# Nanobody design against a Chryseobacterium SH3 domain-containing protein

The target is an SH3 domain-containing protein from Chryseobacterium.

Target sequence (possibly a single domain of the protein): MKYIYPKESNTNFIIQDSDGFTNLRKEKNSSSQILQKINTGEQVEVLDQNGDWWLVVSKEGKKGYVHKSRIKSE

Starting nanobody (numbered sequentially, not by an antibody scheme): QVQLQESGGGLVEAGGSLRLSCLGSGLSFDLFYRGWFRQAPGKEREFVASIFPNFSFLNYADSVKGRFTISRDNAKNTVYLQMSSLKPEDTAVYYCAGLDINGREVWGQGTQVTVSS

Predicted structure:
Amino acid sequence: MKYIYPKESNTNFIIQDSDGFTNLRKEKNSSSQILQKINTGEQVEVLDQNGDWWLVVSKEGKKGYVHKSRIKSE
Amino acid sequence: QVQLQESGGGLVEAGGSLRLSCLGSGLSFDLFYRGWFRQAPGKEREFVASIFPNFSFLNYADSVKGRFTISRDNAKNTVYLQMSSLKPEDTAVYYCAGLDINGREVWGQGTQVTVSS
């Protein structure tokens, strides 16, 4: 059994947005469907860091895109 | 095909404890996310707790923090929800869910938890 994303990453990714939340989007742009809001301070799992829009999974298990400017590594 | 089966529900008095289990079968090792959700009659399904593969990513809804604990036993392909200090408002059908890397959701059929006062 394989997991596709790296298991050994020690980097935690946290949402940080001055509005208190960011939108999780269906596509890699700011006009696509909003799947949910993710509050500042919530951890996300980052699956792909290709380009400016990163593919993430929320604590509720929703997969979508967040602009990298709203993601802080710790 | 991946299948999830919940167990461990039942009737319990307020203040009591239950442990729910979510057994995976089939290709359930492809699921990197496991979560618990619940739905009370007339209400929308709500998030309860989730676990990602590296166990450092445990998440809880505010309403259950400090009372519920999610854990995983990889050898048994089972995710647990230990529920303590149960309240009547915890009464619901509890569902286990998983997510594969492509974003496909897998859901169990649910297990009833009833907390009497």

All structures and changes in binding described here are predictions, not measurements.

## Around the target's Val57 and Leu47

Round 1 pairs F52I in CDR2 with L99I in CDR3. The binder's Phe52 lies against the target's Glu45 and Val57, and its Leu99 against Val57 and Gly61. The pair is predicted to weaken binding, so the starting nanobody remains the working design. The variant has no reliable modelled placement. Isoleucine branches close to the backbone and may fit poorly, but neither mutation can be blamed alone.

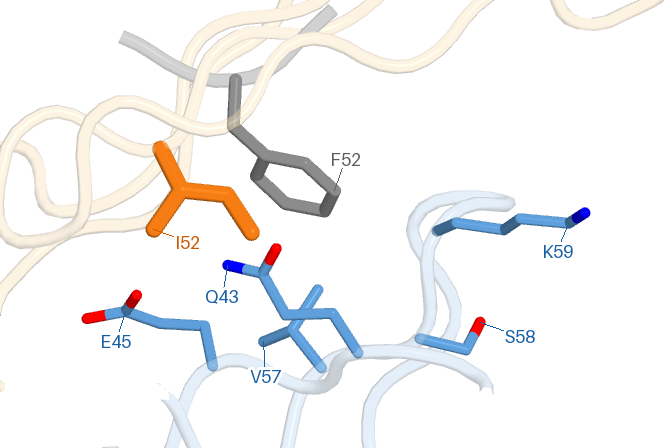
F52I near target Glu45, Val57 and Lys59, with the old side chain in gray, the new one in orange and target residues in blue. These views use one predicted model apiece and draw its polar contacts as dashes; the description keeps to bonds found in a majority of the models.

Round 2 tries F32Y in CDR1, where phenylalanine touches the target's Tyr3, Tyr5, Leu47 and Val57. Predicted binding is about the same, and the mutation is not kept. Tyr32 makes no consistent contact, while the binder's Tyr33 gains a hydrogen bond to the backbone of target Gly61. That bond may offset the loss, or the ring's contacts may be worth little.

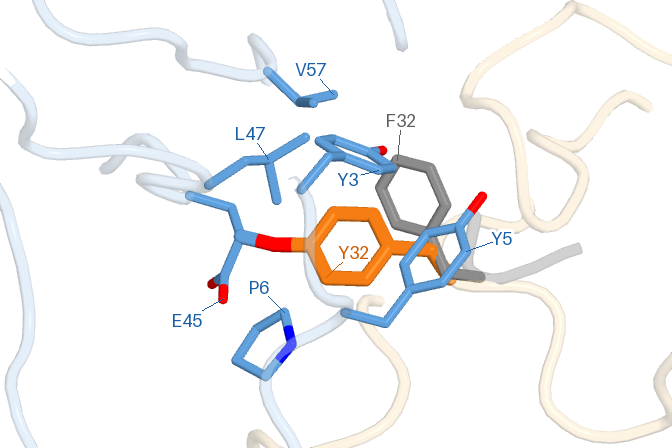
F32Y beside the target's Tyr3, Tyr5, Leu47 and Val57.

Round 3 combines F32I, at the same hydrophobic patch, with N59D in CDR2, where asparagine rests against the target's Lys59. The variant underperforms in silico and is dropped. Its position on the target is uncertain, so contacts cannot explain the result. An acid near a lysine looks attractive, but any benefit is not enough to carry this pair.

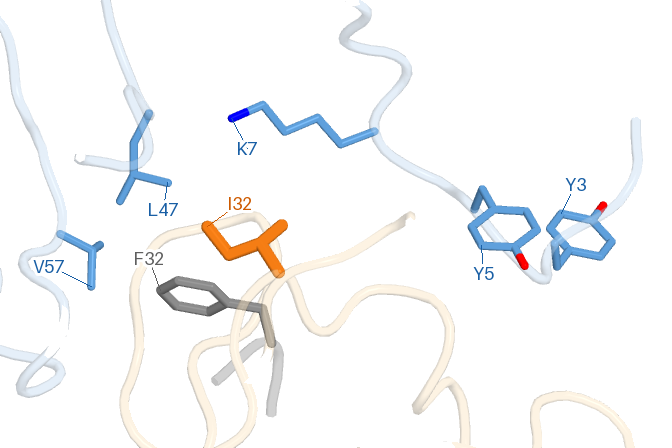
F32I with the target's Tyr3, Tyr5, Leu47 and Val57.

Round 4 introduces P53L in CDR2 and I101A in CDR3. The binder's Pro53 touches target Tyr5, while its Ile101 touches target Leu47 and makes a backbone hydrogen bond to target Lys63. Together the mutations are predicted to strengthen binding, and both enter the working design. Leu53 keeps the Tyr5 contact, Ala101 now meets target Lys2, and the binder's Tyr33 gains a hydrogen bond to the target's Gly61 backbone. Removing a rigid proline and a bulky isoleucine may let the loops settle better, though their separate effects are unknown.

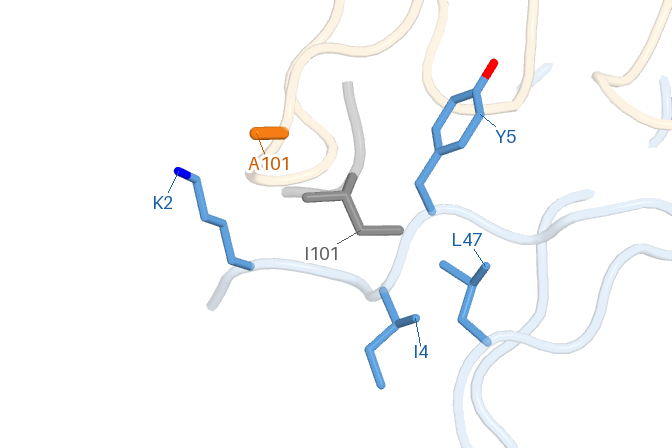
I101A among the target's Lys2, Ile4, Tyr5 and Leu47.

## CDR2 and the target's Gln43 to Glu45

Round 5 tests F57Q, replacing a ring that lies along the target's Gln43, Val44 and Glu45. The variant performs on a par with the working design in silico, and Phe57 stays. Gln57 touches only Gln43, but the nanobody shifts, bringing its Phe32 against target Glu45 and its Phe55 against target Gln43. These contacts may make up for the missing ring.

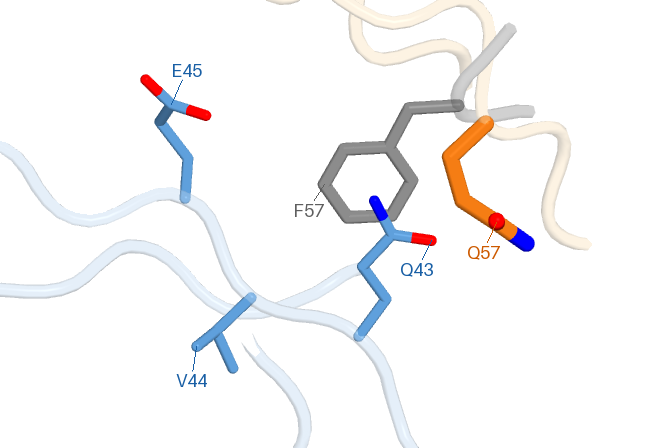
F57Q alongside the target's Gln43, Val44 and Glu45.

Round 6 makes N54R at a CDR2 asparagine with no lasting hold on the target. It outperforms the working design in silico and is carried forward. Arg54 forms a salt bridge with the target's Glu45, hydrogen-bonds to the backbone of its Ser9 and Thr11, and touches its Pro6. As the nanobody repositions, its Phe52 gains target Val44 and Ser58, and its Phe32 gains a Glu45 contact while Phe57 loses one. The likely reason for the gain is that a long, positive side chain reaches an acid and backbone carbonyls that asparagine cannot.

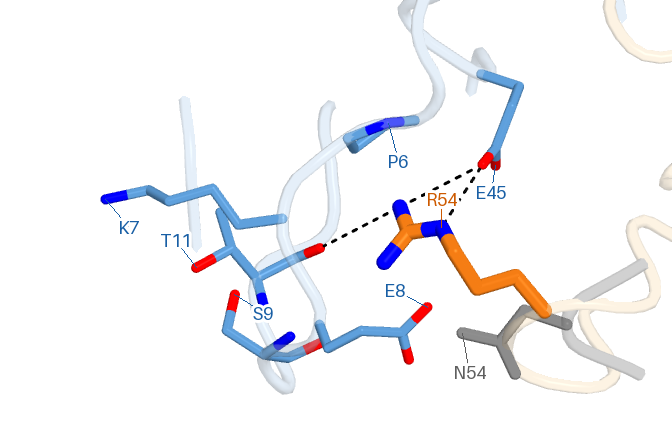
N54R with the target's Pro6, Ser9, Thr11 and Glu45.

Round 7 brings in F52W. The binder's Phe52 by now lies across the target's Val44, Glu45, Val57, Ser58 and Lys59. The mutation is predicted to weaken binding greatly and is discarded. No dependable binding mode emerges, which suggests that the larger indole does not suit a surface matched to a phenyl ring.

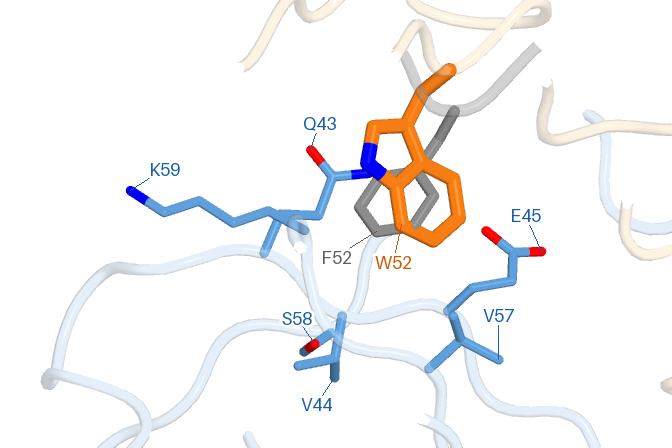
F52W facing the target's Gln43 to Glu45 and Val57 to Lys59.

In round 8, F57Y adds a hydroxyl to a ring that now touches the target's Asn12 and Gln43. Predicted binding is essentially unchanged, so the working design keeps Phe57. Tyr57 retains only the Gln43 contact. With glutamine also neutral here, the position seems to tolerate quite different side chains.

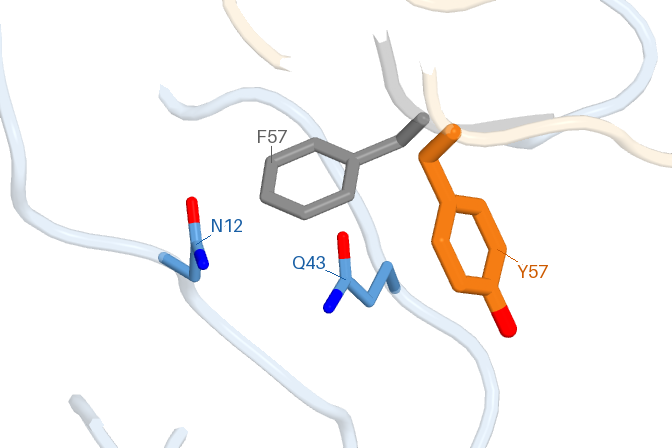
F57Y next to the target's Asn12 and Gln43.

## Along the target's Val57 to Gly61

Round 9 joins S50K with F57N. The binder's Ser50 hydrogen-bonds to the backbone of target Lys59, and its Phe57 contacts target Asn12 and Gln43. This variant underperforms by a wide margin in silico and is set aside. It cannot be placed reliably on the target. Since position 57 has tolerated other changes, suspicion falls on Lys50, which puts a long, positive side chain in place of a small one beside a target lysine. The round does not isolate it, however.

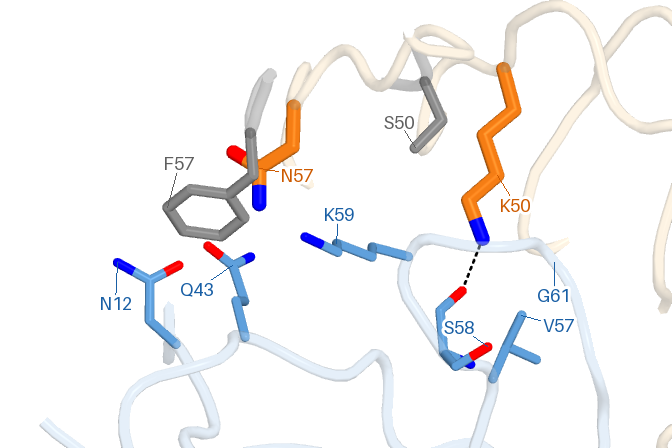
F57N and S50K with the target's Asn12, Gln43, Lys59 and Gly61.

Round 10 changes adjacent CDR1 residues with F32L and Y33D. Phe32 contacts the target's Glu45, Leu47 and Val57. Tyr33 lies along target Lys59 to Gly61 and hydrogen-bonds to the backbone at both ends of that stretch. Binding is predicted to weaken sharply, and neither mutation is kept. The modelled complex is too uncertain to read. Aspartate lacks tyrosine's reach and flat surface and may repel target Glu60, although a contribution from Leu32 cannot be excluded.

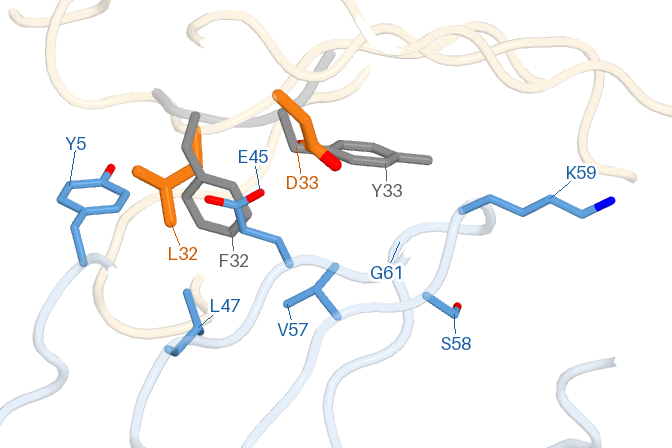
Y33D and F32L, laid onto the earlier design's pose, near the target's Leu47, Val57, Lys59 and Gly61.

Round 11 tries F52N, at the ring spanning the target's Val44, Glu45 and Val57 to Lys59. It heavily underperforms the working design in silico, and Phe52 remains. The variant finds no well-defined place on the target. A small, polar amide probably cannot cover the surface that the phenyl ring buries.

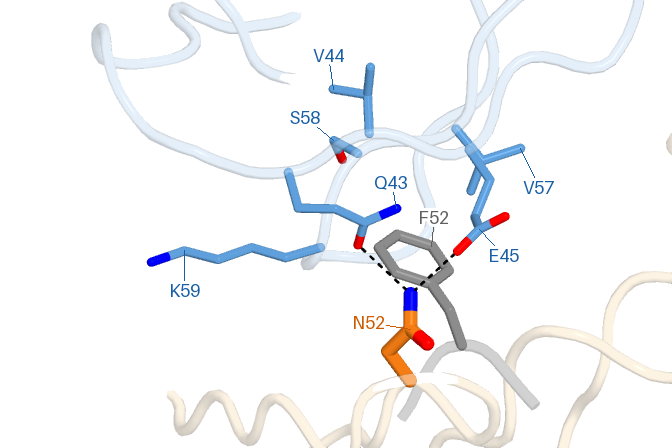
F52N opposite the target's Val44, Glu45, Val57, Ser58 and Lys59.

## Across the three CDR loops

Round 12 combines F29S in CDR1 with D100G in CDR3. Neither original residue touches the target consistently. The pair is predicted to strengthen binding, and both mutations join the working design. The new residues make no regular contact either, and the binder's Leu99 loses its contact with target Val57, so the contacts do not explain the gain. An indirect effect on loop shape is possible.

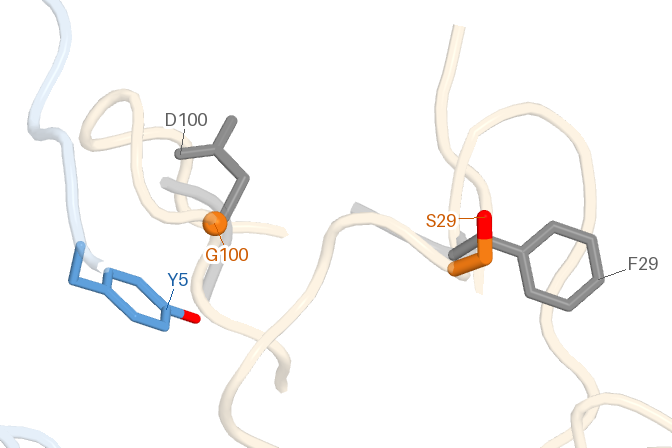
F29S and D100G, shown with the target's Tyr5.

Round 13 pairs F52K with G103I. The binder's Phe52 still covers target Val44, Glu45 and Val57 to Lys59, while Gly103 in CDR3 only grazes target Lys63. A large weakening of binding is predicted, and the pair is dropped. No trustworthy arrangement of the complex results. Lysine could in principle pair with Glu45, but the earlier single mutations at position 52 make loss of the ring the likelier cause.

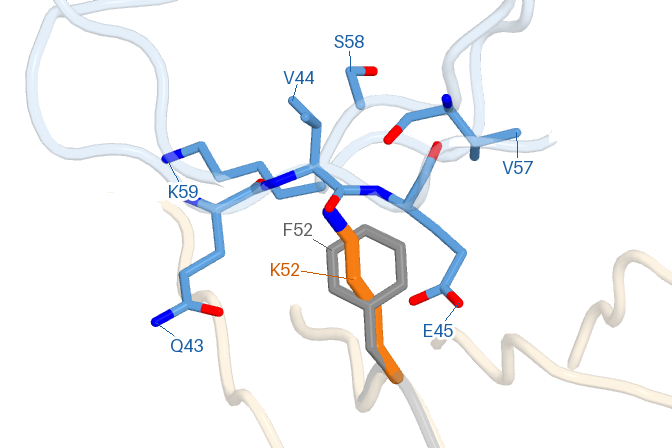
F52K, laid onto the earlier design's pose, with the target's Gln43 to Glu45 and Val57 to Lys59.

Round 14 makes F55N in CDR2, where phenylalanine leans on the target's Asn10, Thr11 and Asn12. The variant outperforms in silico and becomes the working design. Asn55 hydrogen-bonds to target Asn12 and Gln43, although the binder's Phe52 loses touch with target Lys59, and its Phe57 with Asn12. This patch is rich in amides, so a side chain that both donates and accepts hydrogen bonds plausibly suits it better than a hydrophobic ring.

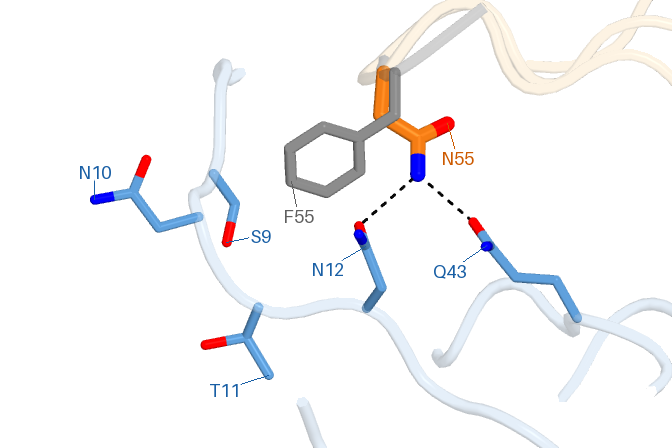
F55N among the target's Asn10, Thr11, Asn12 and Gln43.

Round 15 couples F32Q with G103I. The binder's Phe32 touches target Tyr5, Glu45, Leu47 and Val57, and its Gly103 brushes target Lys63. The prediction is for stronger binding, and both mutations are adopted. Gln32 keeps only Leu47, and Ile103 is still just at the edge of Lys63. Elsewhere, the binder's Tyr33 exchanges target Glu60 for Val57, its framework Phe37 picks up Glu60, and its Phe52 regains Lys59. The benefit may come from this resettling of neighbours, but it cannot be assigned to either mutation. Tolerance of Ile103 here also points to F52K as the problem in round 13.

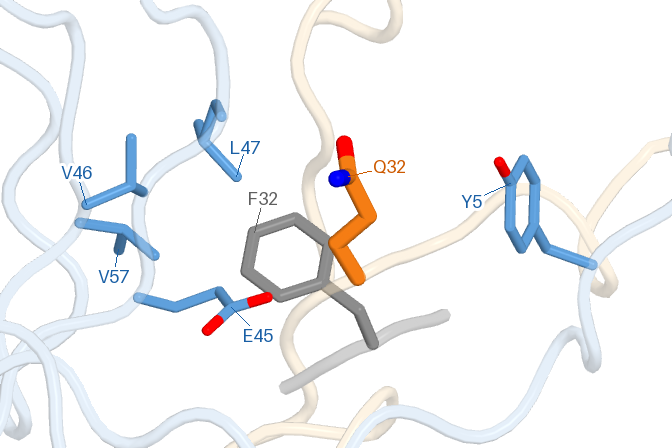
F32Q near the target's Tyr5, Glu45, Leu47 and Val57.

## Binder positions 52 and 33

Round 16 tests F52L, with the phenyl ring now contacting the target's Gln43, Val44, Glu45, Ser58 and Lys59. The mutation is predicted to weaken binding severely and is not taken up. Leu52 reaches only Glu45. Hydrophobicity alone appears insufficient: as with the other replacements here, the likely loss is a flat ring of the size needed to bridge both target segments.

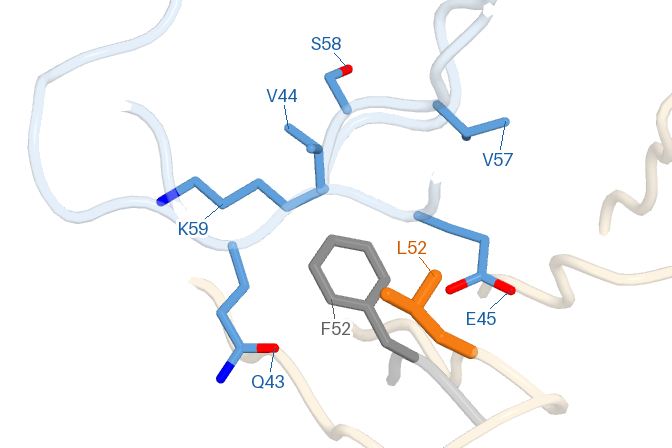
F52L with the target's Gln43 to Glu45 and Val57 to Lys59.

Round 17 introduces Y33T. The binder's Tyr33 lies against target Val57, Lys59 and Gly61 and hydrogen-bonds to the backbone of the latter two. The variant greatly underperforms in silico, so Tyr33 is retained. Its placement on the target is unresolved. Threonine has a hydroxyl too, but is probably too short to reach the same backbone or replace the ring's packing, in line with the Y33D variant.

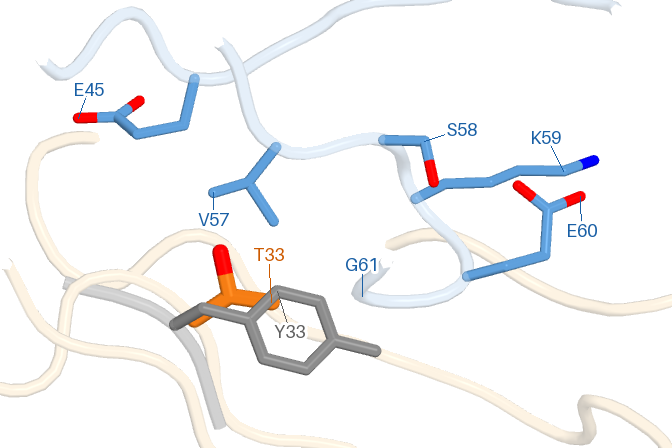
Y33T beside the target's Val57, Lys59, Glu60 and Gly61.

## The interface as a whole

The best design overall comes from round 15 and far outperforms the starting nanobody in silico, with a confidently modelled interface. It carries F29S, F32Q, P53L, N54R, F55N, D100G, I101A and G103I.

Final sequence: QVQLQESGGGLVEAGGSLRLSCLGSGLSSDLQYRGWFRQAPGKEREFVASIFLRNSFLNYADSVKGRFTISRDNAKNTVYLQMSSLKPEDTAVYYCAGLGANIREVWGQGTQVTVSS

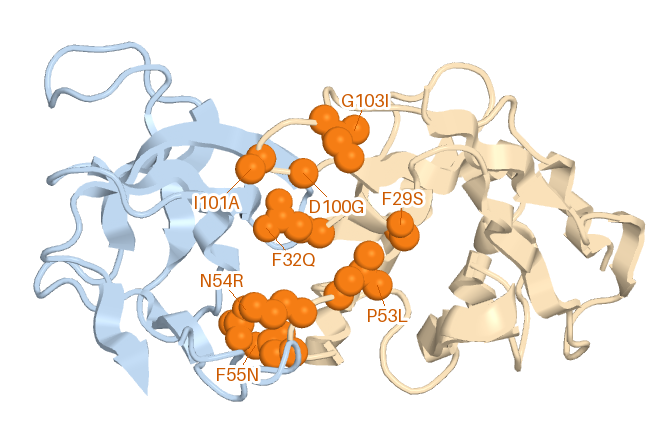
The whole final complex, with the target in pale blue, the binder in pale orange and side chains that differ from the start as orange spheres.

The predictions favor an aromatic core in the binder. Position 52 calls for phenylalanine, bridging target Gln43 to Glu45 and Ser58 to Lys59. Position 33 calls for tyrosine, which both covers the target's Lys59 and Gly61 and hydrogen-bonds to their backbone. The binder's small Ser50 also bonds to the Lys59 backbone, while its Phe37, Phe47 and Asn59 gather around target Lys59 and Glu60.

Beside this core, the predictions favor polar partners: arginine at binder position 54 for target Glu45 and the Thr11 backbone, and asparagine at 55 for target Asn12 and Gln43. In CDR3, Leu99 meets target Val57, and the small Gly100 and Ala101 offer their backbone to target Lys63. Binder positions 32 and 57 need not be aromatic.

The changes to avoid, as modelled, are replacing Phe52 with a larger, aliphatic or polar residue, shortening Tyr33 and, less certainly, putting a long, positive side chain at position 50.